Target, a DUF2087 domain-containing protein from Nocardioides: MTRHRDFKRLVRARMARTGEPYTVARAAIEQQAPPSGTPSPGSADQTAYDAARRDQLRLVGRLFTDGRLAQIPAKRKTRAAALLEVLSRFEPGRIYTEAQVNEILLSVHEDFAYLRRELVNYRYLERADGRYRVVEQVPTRAPIERQEIPDWEAFWLPAFLEGRAGAESVAGPLGGSAVR

Starting minibinder, 63 residues: GLSPAERRELRRMLRRLRRIAERGDAEAFYDYKEAIQKRFDGNSAALDIIDAAVRIFLEILSQ

Backbone model:
């Protein structure tokens, strides 16, 4: 079958066309050609992946409209899920000024400074000397932190950090609501 | 860049944040951390100090 490279291109193309977050666009494409549809009993990793993906899709589908958050979630776990979707707009390995980060985040919500601080607080972005970058490794989570982190982080973030080494950086929230 | 007044204010706020961590009040800890970060937003030196302190205090909170 066509490989994971083709699948990622399809997801990015849909994101560009629809303005959907990555997880929503991915789910729509996976529904069209799911590898198994149901986790096998002997595949604990696949079962956990599917559950985490389903939870993420449910949360993200409620939170985003046309690539924007109506409200930044008050519950920390829900907010972390939204932050993972926001993180997909950044390119791993790239250094950003604060103004560049603010501009990306303003496309998500008016309170971009709060989103920026929360991205650093959840250790998805790191800040040094007024510059920002996507973290280079999946953050280590203390037990108290894990209660406030969606399971989806463990499945999505490693792949994001690796896949962003190439040219498939954020195709963005450009879909049908792209700014002219 | 912190002025002497800003350094004193930040020190007081971080002491309070530490006390919150010591009593194990996670919700108050995250709320007050956000207040400190908002107060010094735009000041990279202050934010670096806050980030370092928060890492330490999170260990206290998790005990």
């Amino acid at each position: 079958m066509t490989r994971h490279r083709d699948f990622k291109r399809l997801v990015r193309a849909r994101m560009a066309r629809t303005g959907e977050p990555y997880t929503v666009a991915r789910a729509a494409i996976e529904q069209q050609a799911p590898p198994s549809g149901t986790p096998s009993p002997g595949s604990a990793d696949q079962t956990a992946y599917d559950a985490a993906r389903r939870d993420q899709l449910r949360l993200v589908g409620r939170l985003f409209t046309d690539g924007r958050l109506a409200q930044i979630p008050a519950k920390r776990k829900t907010r972390a899920a939204a932050l993972l979707e926001v993180l997909s707009r950044f390119e791993p390995g790239r250094i950003y000024t604060e103004a560049q980060v603010n501009e990306i985040l303003l496309s998500v919500h008016e309170d971009f400074a709060y989103l920026r601080r929360e991205l650093v607080n959840y250790r998805y972005l790191e800040r040094a000397d007024g510059r920002y970058r996507v973290v280079e490794q999946v953050p280590t989570r203390a037990p108290i932190e894990r209660q406030e982190i969606p399971d989806w982080e463990a499945f999505w973030l490693p792949a994001f950090l690796e896949g962003r080494a190439g040219a498939e950086s954020v195709a963005g929230p450009l879909g049908g609501s792209a700014v002219r | 860049g912190l002025s002497p007044a800003e350094r004193r204010e930040l020190r007081r706020m971080l002491r309070r944040l530490r006390r919150i961590a010591e009593r194990g009040d996670a919700e108050a800890f995250y709320d007050y951390k956000e207040a400190i970060q908002k107060r010094f937003d735009g000041n990279s030196a202050a934010l670096d100090i806050i980030d370092a302190a928060v890492r330490i205090f999170l260990e206290i909170l998790s005990q």

The site combines an arginine-rich surface (target R76, R116, R117 and R127) with a nonpolar patch at target I144. The binder meets it with helices 2 and 3 and the loop between them. Binder E34, D41, D48 and D51 form salt bridges, while binder L61 and S62 rest on the patch. All structures and binding effects here come from computational models and have not been measured. Each round modifies the incumbent, the best design so far.

## Round 1: Y30F

Y30F, in helix 2, ranks lower than the starting design. The tyrosine lies against target R76, whereas the variant cannot be placed reliably. Only a hydroxyl is removed, which suggests that this polar site favors a polar tip on the ring.

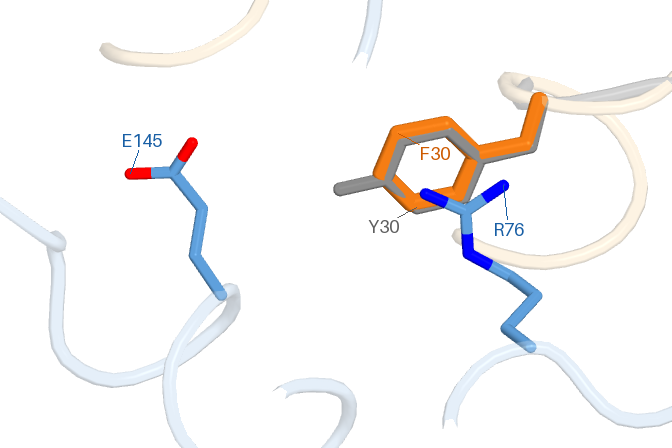
Y30F overlaid on the earlier pose near target R76 and E145, with the old side chain gray, the new one orange and target residues blue. Only one of the repeated predictions is pictured each time, with dashes for its possible hydrogen bonds; the text counts only contacts that most of the models share.

## Round 2: Y30L, E34V, G42H

With Y30L, E34V and the loop swap G42H, predicted binding is much weaker. No dependable pose emerges. Binder G42 only grazes target E98, so likelier causes are losing the ring against target R76 and the glutamate that pairs with target R117.

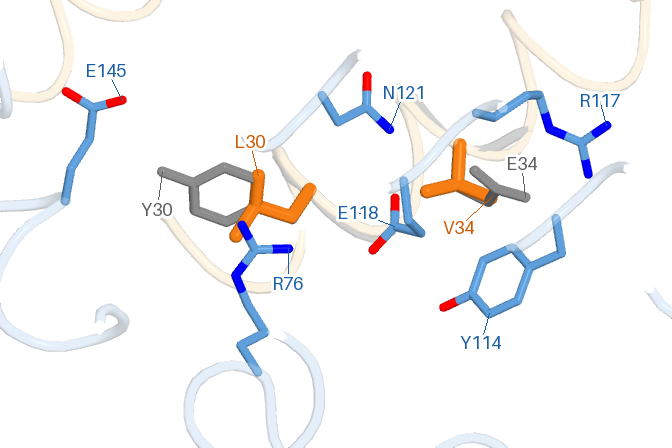
E34V and Y30L overlaid on the earlier pose, near target R76, Y114 and R117.

## Round 3: K33L, S44V, D51E

Combining K33L, S44V and D51E is expected to reduce affinity. In helix 3, binder S44 hydrogen-bonds to the backbone of target G130, and binder D51 pairs with target R127. Valine lacks serine's hydroxyl, but the variant's placement is too uncertain to establish a cause.

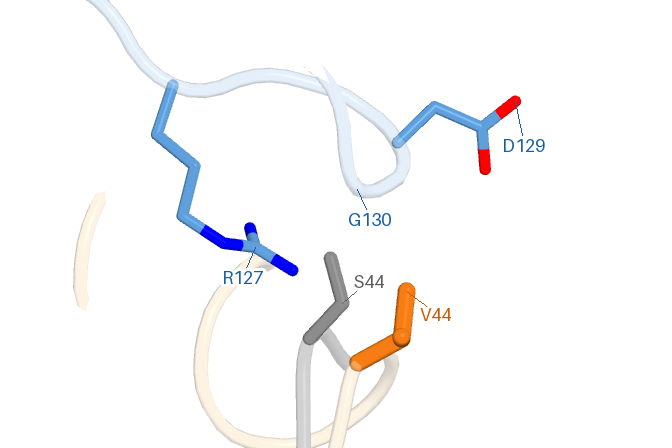
S44V beside target R127, D129 and G130.

## Round 4: K33V, L47R, D51M

K33V, L47R and D51M leave predicted binding about the same, and the starting design stays. The pose changes: binder positions 47 and 51 leave target R127 for target E110, where the new arginine forms a salt bridge, and binder V33 meets target F112. These contacts may simply offset those lost.

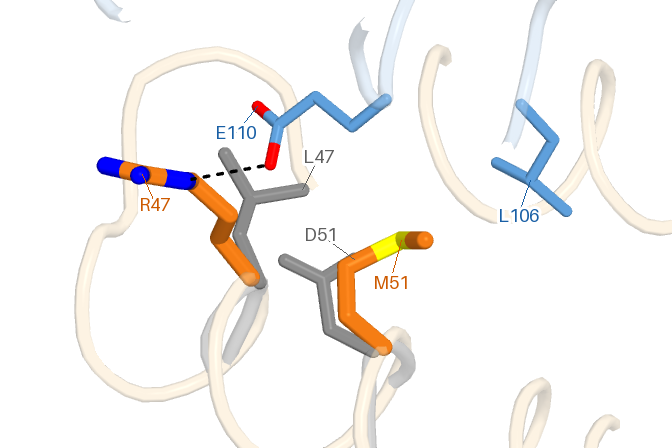
D51M and L47R near target L106 and E110, with the old binder overlaid on the new pose.

## Round 5: D41Y

The loop swap D41Y ranks far lower. Aspartate bridges target R116 and R117, while the tyrosine variant has no convincing pose. A bulky, neutral ring is probably a poor substitute for an acid beside two positive charges.

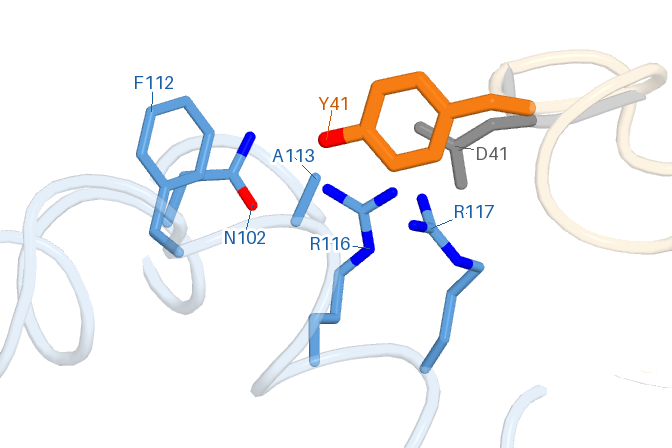
D41Y overlaid on the earlier pose, near target F112, R116 and R117.

## Round 6: K33R

K33R, in helix 2, ranks far higher and becomes the incumbent. Like lysine, arginine sits near the positive target R76, but it also packs against target N121. Binder S62 gains contact with target P143 and a hydrogen bond to the backbone of target I144. With charge unchanged, arginine's reach and flat end group plausibly explain the gain.

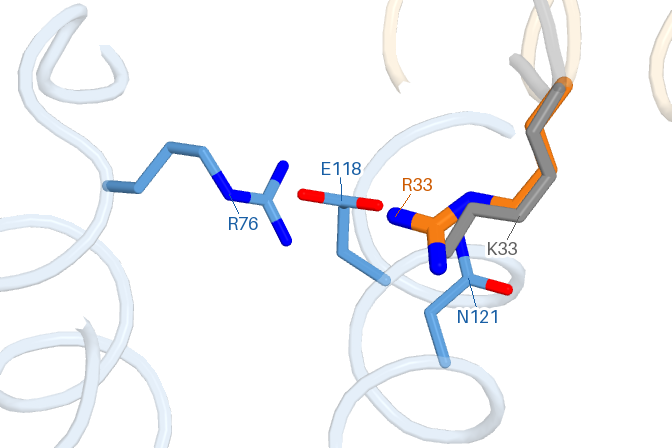
K33R among target R76, E118 and N121.

## Round 7: Q37E

Predicted binding is much weaker with Q37E, in helix 2. The residue trades its hydrogen bond to target N121 for contact with target R117 and a salt bridge to target R127. The pose shifts, and binder L47 and D48 lose their polar bonds to that same R127, suggesting that the new acid competes with helix 3.

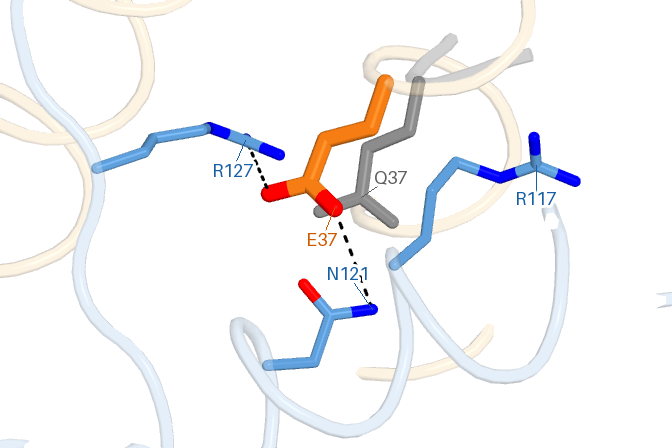
Q37E with target R117, N121 and R127.

## Round 8: A26P, Y32F, F57L

A26P, Y32F and F57L together are expected to enhance affinity, and all three carry forward. Binder position 26, previously without a stable contact, now rests on target I144 and E148; the other two still have none. In the shifted pose, binder F29 reaches target I144 and binder Y30 engages target N121, although binder Q37, S44 and L47 lose earlier hydrogen bonds. Proline's nonpolar ring should suit isoleucine, but its contribution is not isolated.

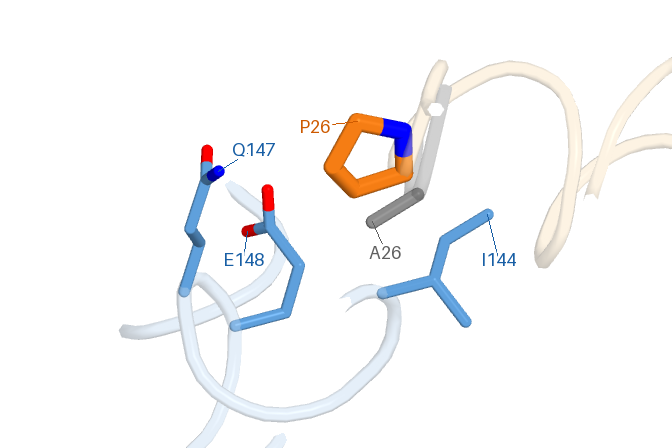
A26P near target I144, Q147 and E148, with the old binder overlaid on the new pose.

## Round 9: E6D

With E6D, in helix 1, predicted binding is stronger, and the swap joins the incumbent. Neither acid touches the target consistently. Binder D48 gains packing against target A128, but the contacts do not clearly explain the improvement.

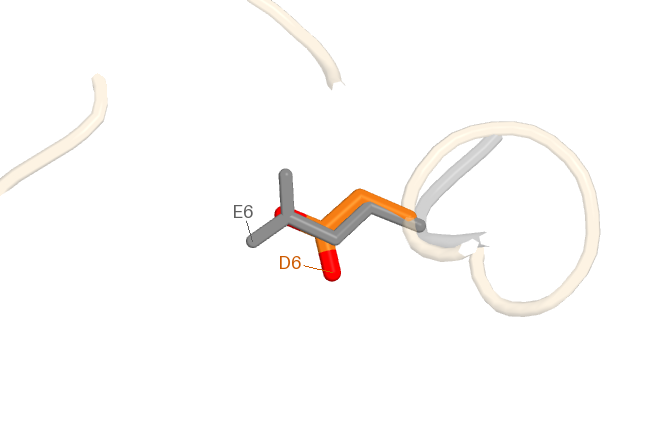
E6D, with no target residue near enough to draw.

## Round 10: D41E

D41E ranks about level with the incumbent and is not kept. Both acids bridge target R116 and R117 while lying near the negative target E98. Taken with D41Y, this suggests that charge matters more here than exact length.

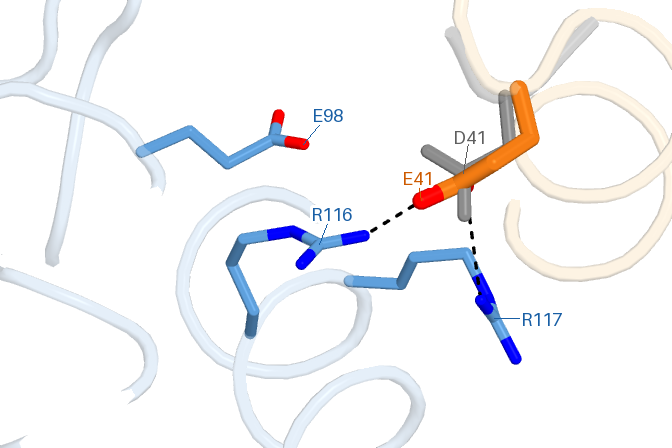
D41E beside target E98, R116 and R117.

## Round 11: G24D, R33I, K38Y

The combination of G24D, R33I and K38Y is expected to reduce affinity sharply. The incumbent's R33 now hydrogen-bonds to both the backbone and side chain of target N121, which isoleucine only brushes. Binder Y30 also loses that asparagine, position 38 leaves target R117, and position 24 remains marginal. The broken polar network is a plausible cause, though no swap is tested alone.

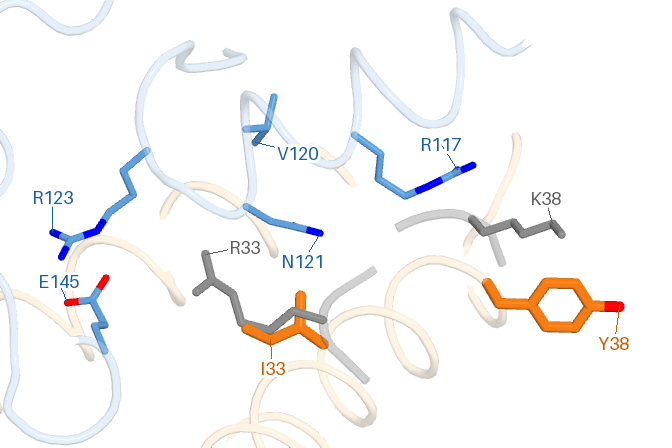
R33I and K38Y near target R117, V120 and N121.

## Round 12: G24I

G24I, in the loop before helix 2, ranks lower. Isoleucine packs against target I144, which glycine scarcely reaches, so the added contact does not explain the decline. The turn may depend on glycine's backbone freedom.

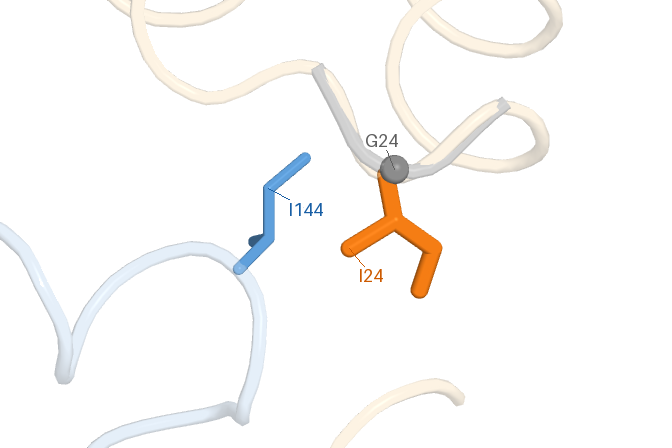
G24I next to target I144.

## Round 13: A21S

Predicted binding is essentially unchanged by A21S, and the incumbent stands. Both small side chains only skim target I144 from helix 1, apparently leaving the added hydroxyl little to do.

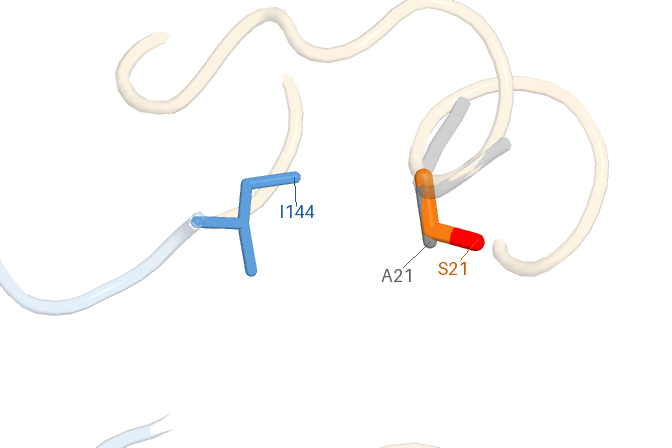
A21S near target I144, with the old binder overlaid on the new pose.

## Round 14: F29W, E34D, Q37E

A variant carrying F29W, E34D and Q37E ranks far lower. Binder positions 29 and 34 keep their partners, although the aspartate lies near the negative target E118. Position 37 gains a salt bridge to target R127 but loses its hydrogen bond to the target R117 backbone, consistent with glutamate lacking glutamine's donor group. Binder Y30 also parts from target N121.

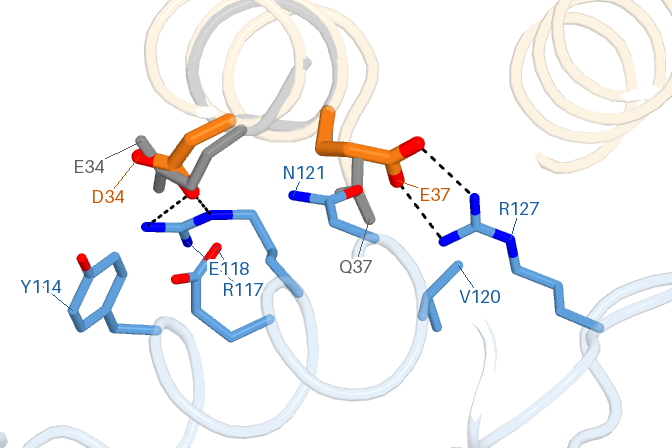
Q37E and E34D among target Y114, R117, E118 and R127.

## Round 15: Q37W

Q37W is expected to reduce affinity greatly. Glutamine hydrogen-bonds to target R127 and the R117 backbone and packs against target R117 and V120; tryptophan retains only the R117 packing. Helix 3 gains contacts, but binder P26 loses target E148 and binder Y30 loses target N121. Together with Q37E, this points to a preference for a slender, neutral amide.

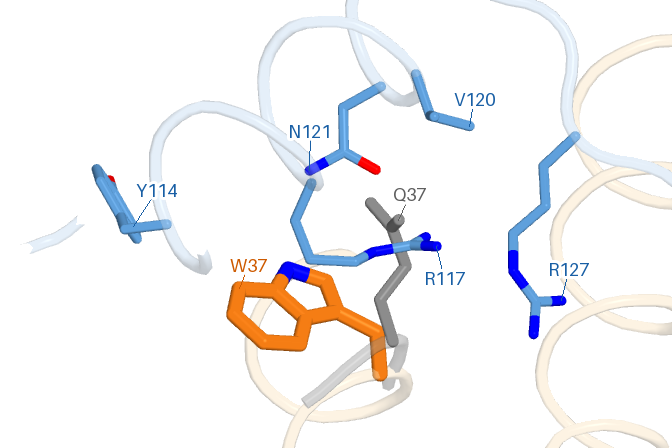
Q37W with target R117, V120, N121 and R127.

## Round 16: A21V, R33F, Q37E

After A21V, R33F and Q37E, predicted binding is far weaker. The variant has no trustworthy pose. It removes the hydrogen-bond donors of binder R33 and Q37, which may loosen the hold around target N121 and R117, but the three effects cannot be separated.

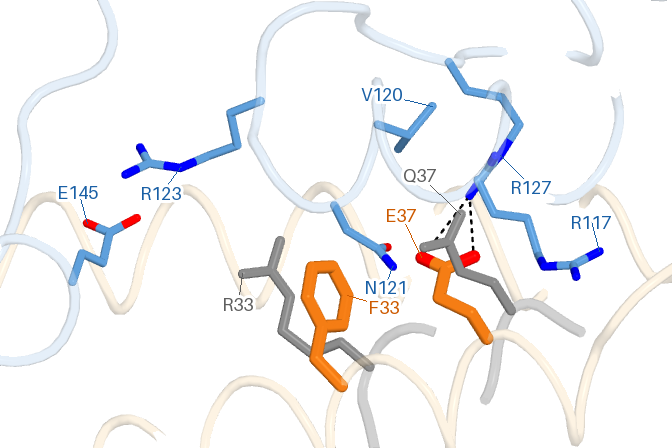
Q37E and R33F near target R117, N121 and R127.

## Round 17: E34D

On its own, E34D ranks lower. The shorter acid still meets target Y114 and R117 but lies close to the like-charged target E118. Binder Y30 and R33 each lose a hydrogen bond to target N121, and binder D41 loses its bridge to target R117. Glutamate's extra length seems to preserve the spacing of this network.

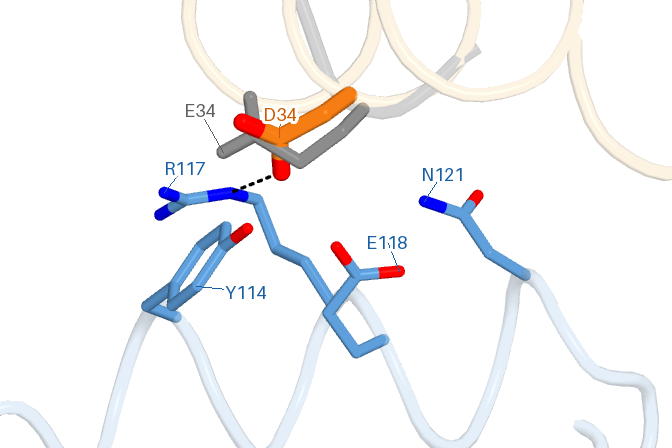
E34D among target Y114, R117, E118 and N121.

## Round 18: E27D, F29W, V54K

Together, E27D, F29W and V54K weaken predicted binding. Binder D27 gains a salt bridge to target R76, binder K54 gains a hydrogen bond to target N121, and binder W29 stays on target I144. However, binder P26 separates from target E148 and binder Y30 from target N121, losses that may outweigh the gains.

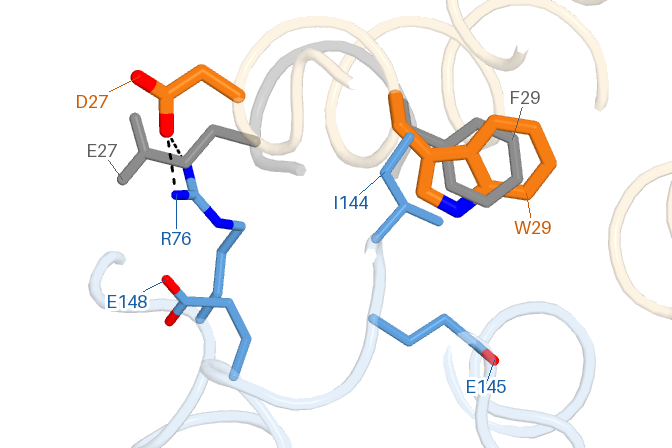
E27D and F29W near target R76, I144, E145 and E148.

## The final design and what the target favors

The best design is the incumbent from round 9, which carries E6D, A26P, Y32F, K33R and F57L. It ranks far higher than the start, and its interface is predicted with confidence.

Final sequence: GLSPADRRELRRMLRRLRRIAERGDPEAFYDFREAIQKRFDGNSAALDIIDAAVRILLEILSQ

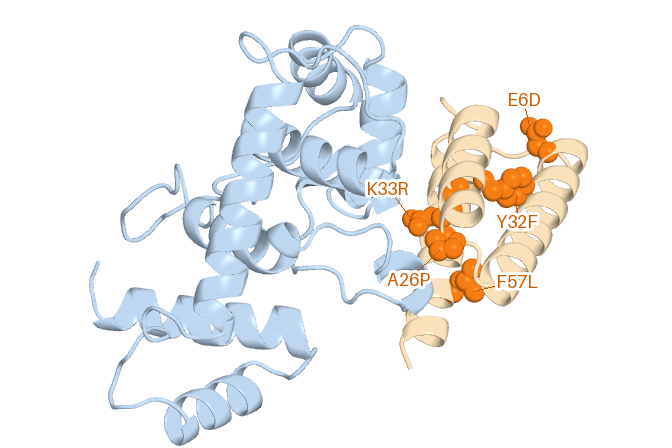
The final complex, with the target pale blue, the binder pale orange and side chains that differ from the start as orange spheres.

The predictions favor an interface carried by binder helix 2: tyrosine at 30 and arginine at 33 around target N121, and glutamine at 37 against target R117, V120 and R127. Acids complement the target's arginines, with glutamate preferred at binder position 34 and either acid accepted at 41. Binder D31 and D51 add salt bridges to target R76 and R127, and the nonpolar rings of binder P26 and F29 cover target I144, though none of these four is tested alone.

The predictions disfavor replacing binder G24, removing the hydroxyl at 30, shortening the acid at 34, placing glutamate or tryptophan at 37, and exchanging the acid at 41 for tyrosine. Nonpolar replacements for binder R33 also fare poorly, though only in combinations. New contacts are not expected to help when they cost the binder its hold around target N121.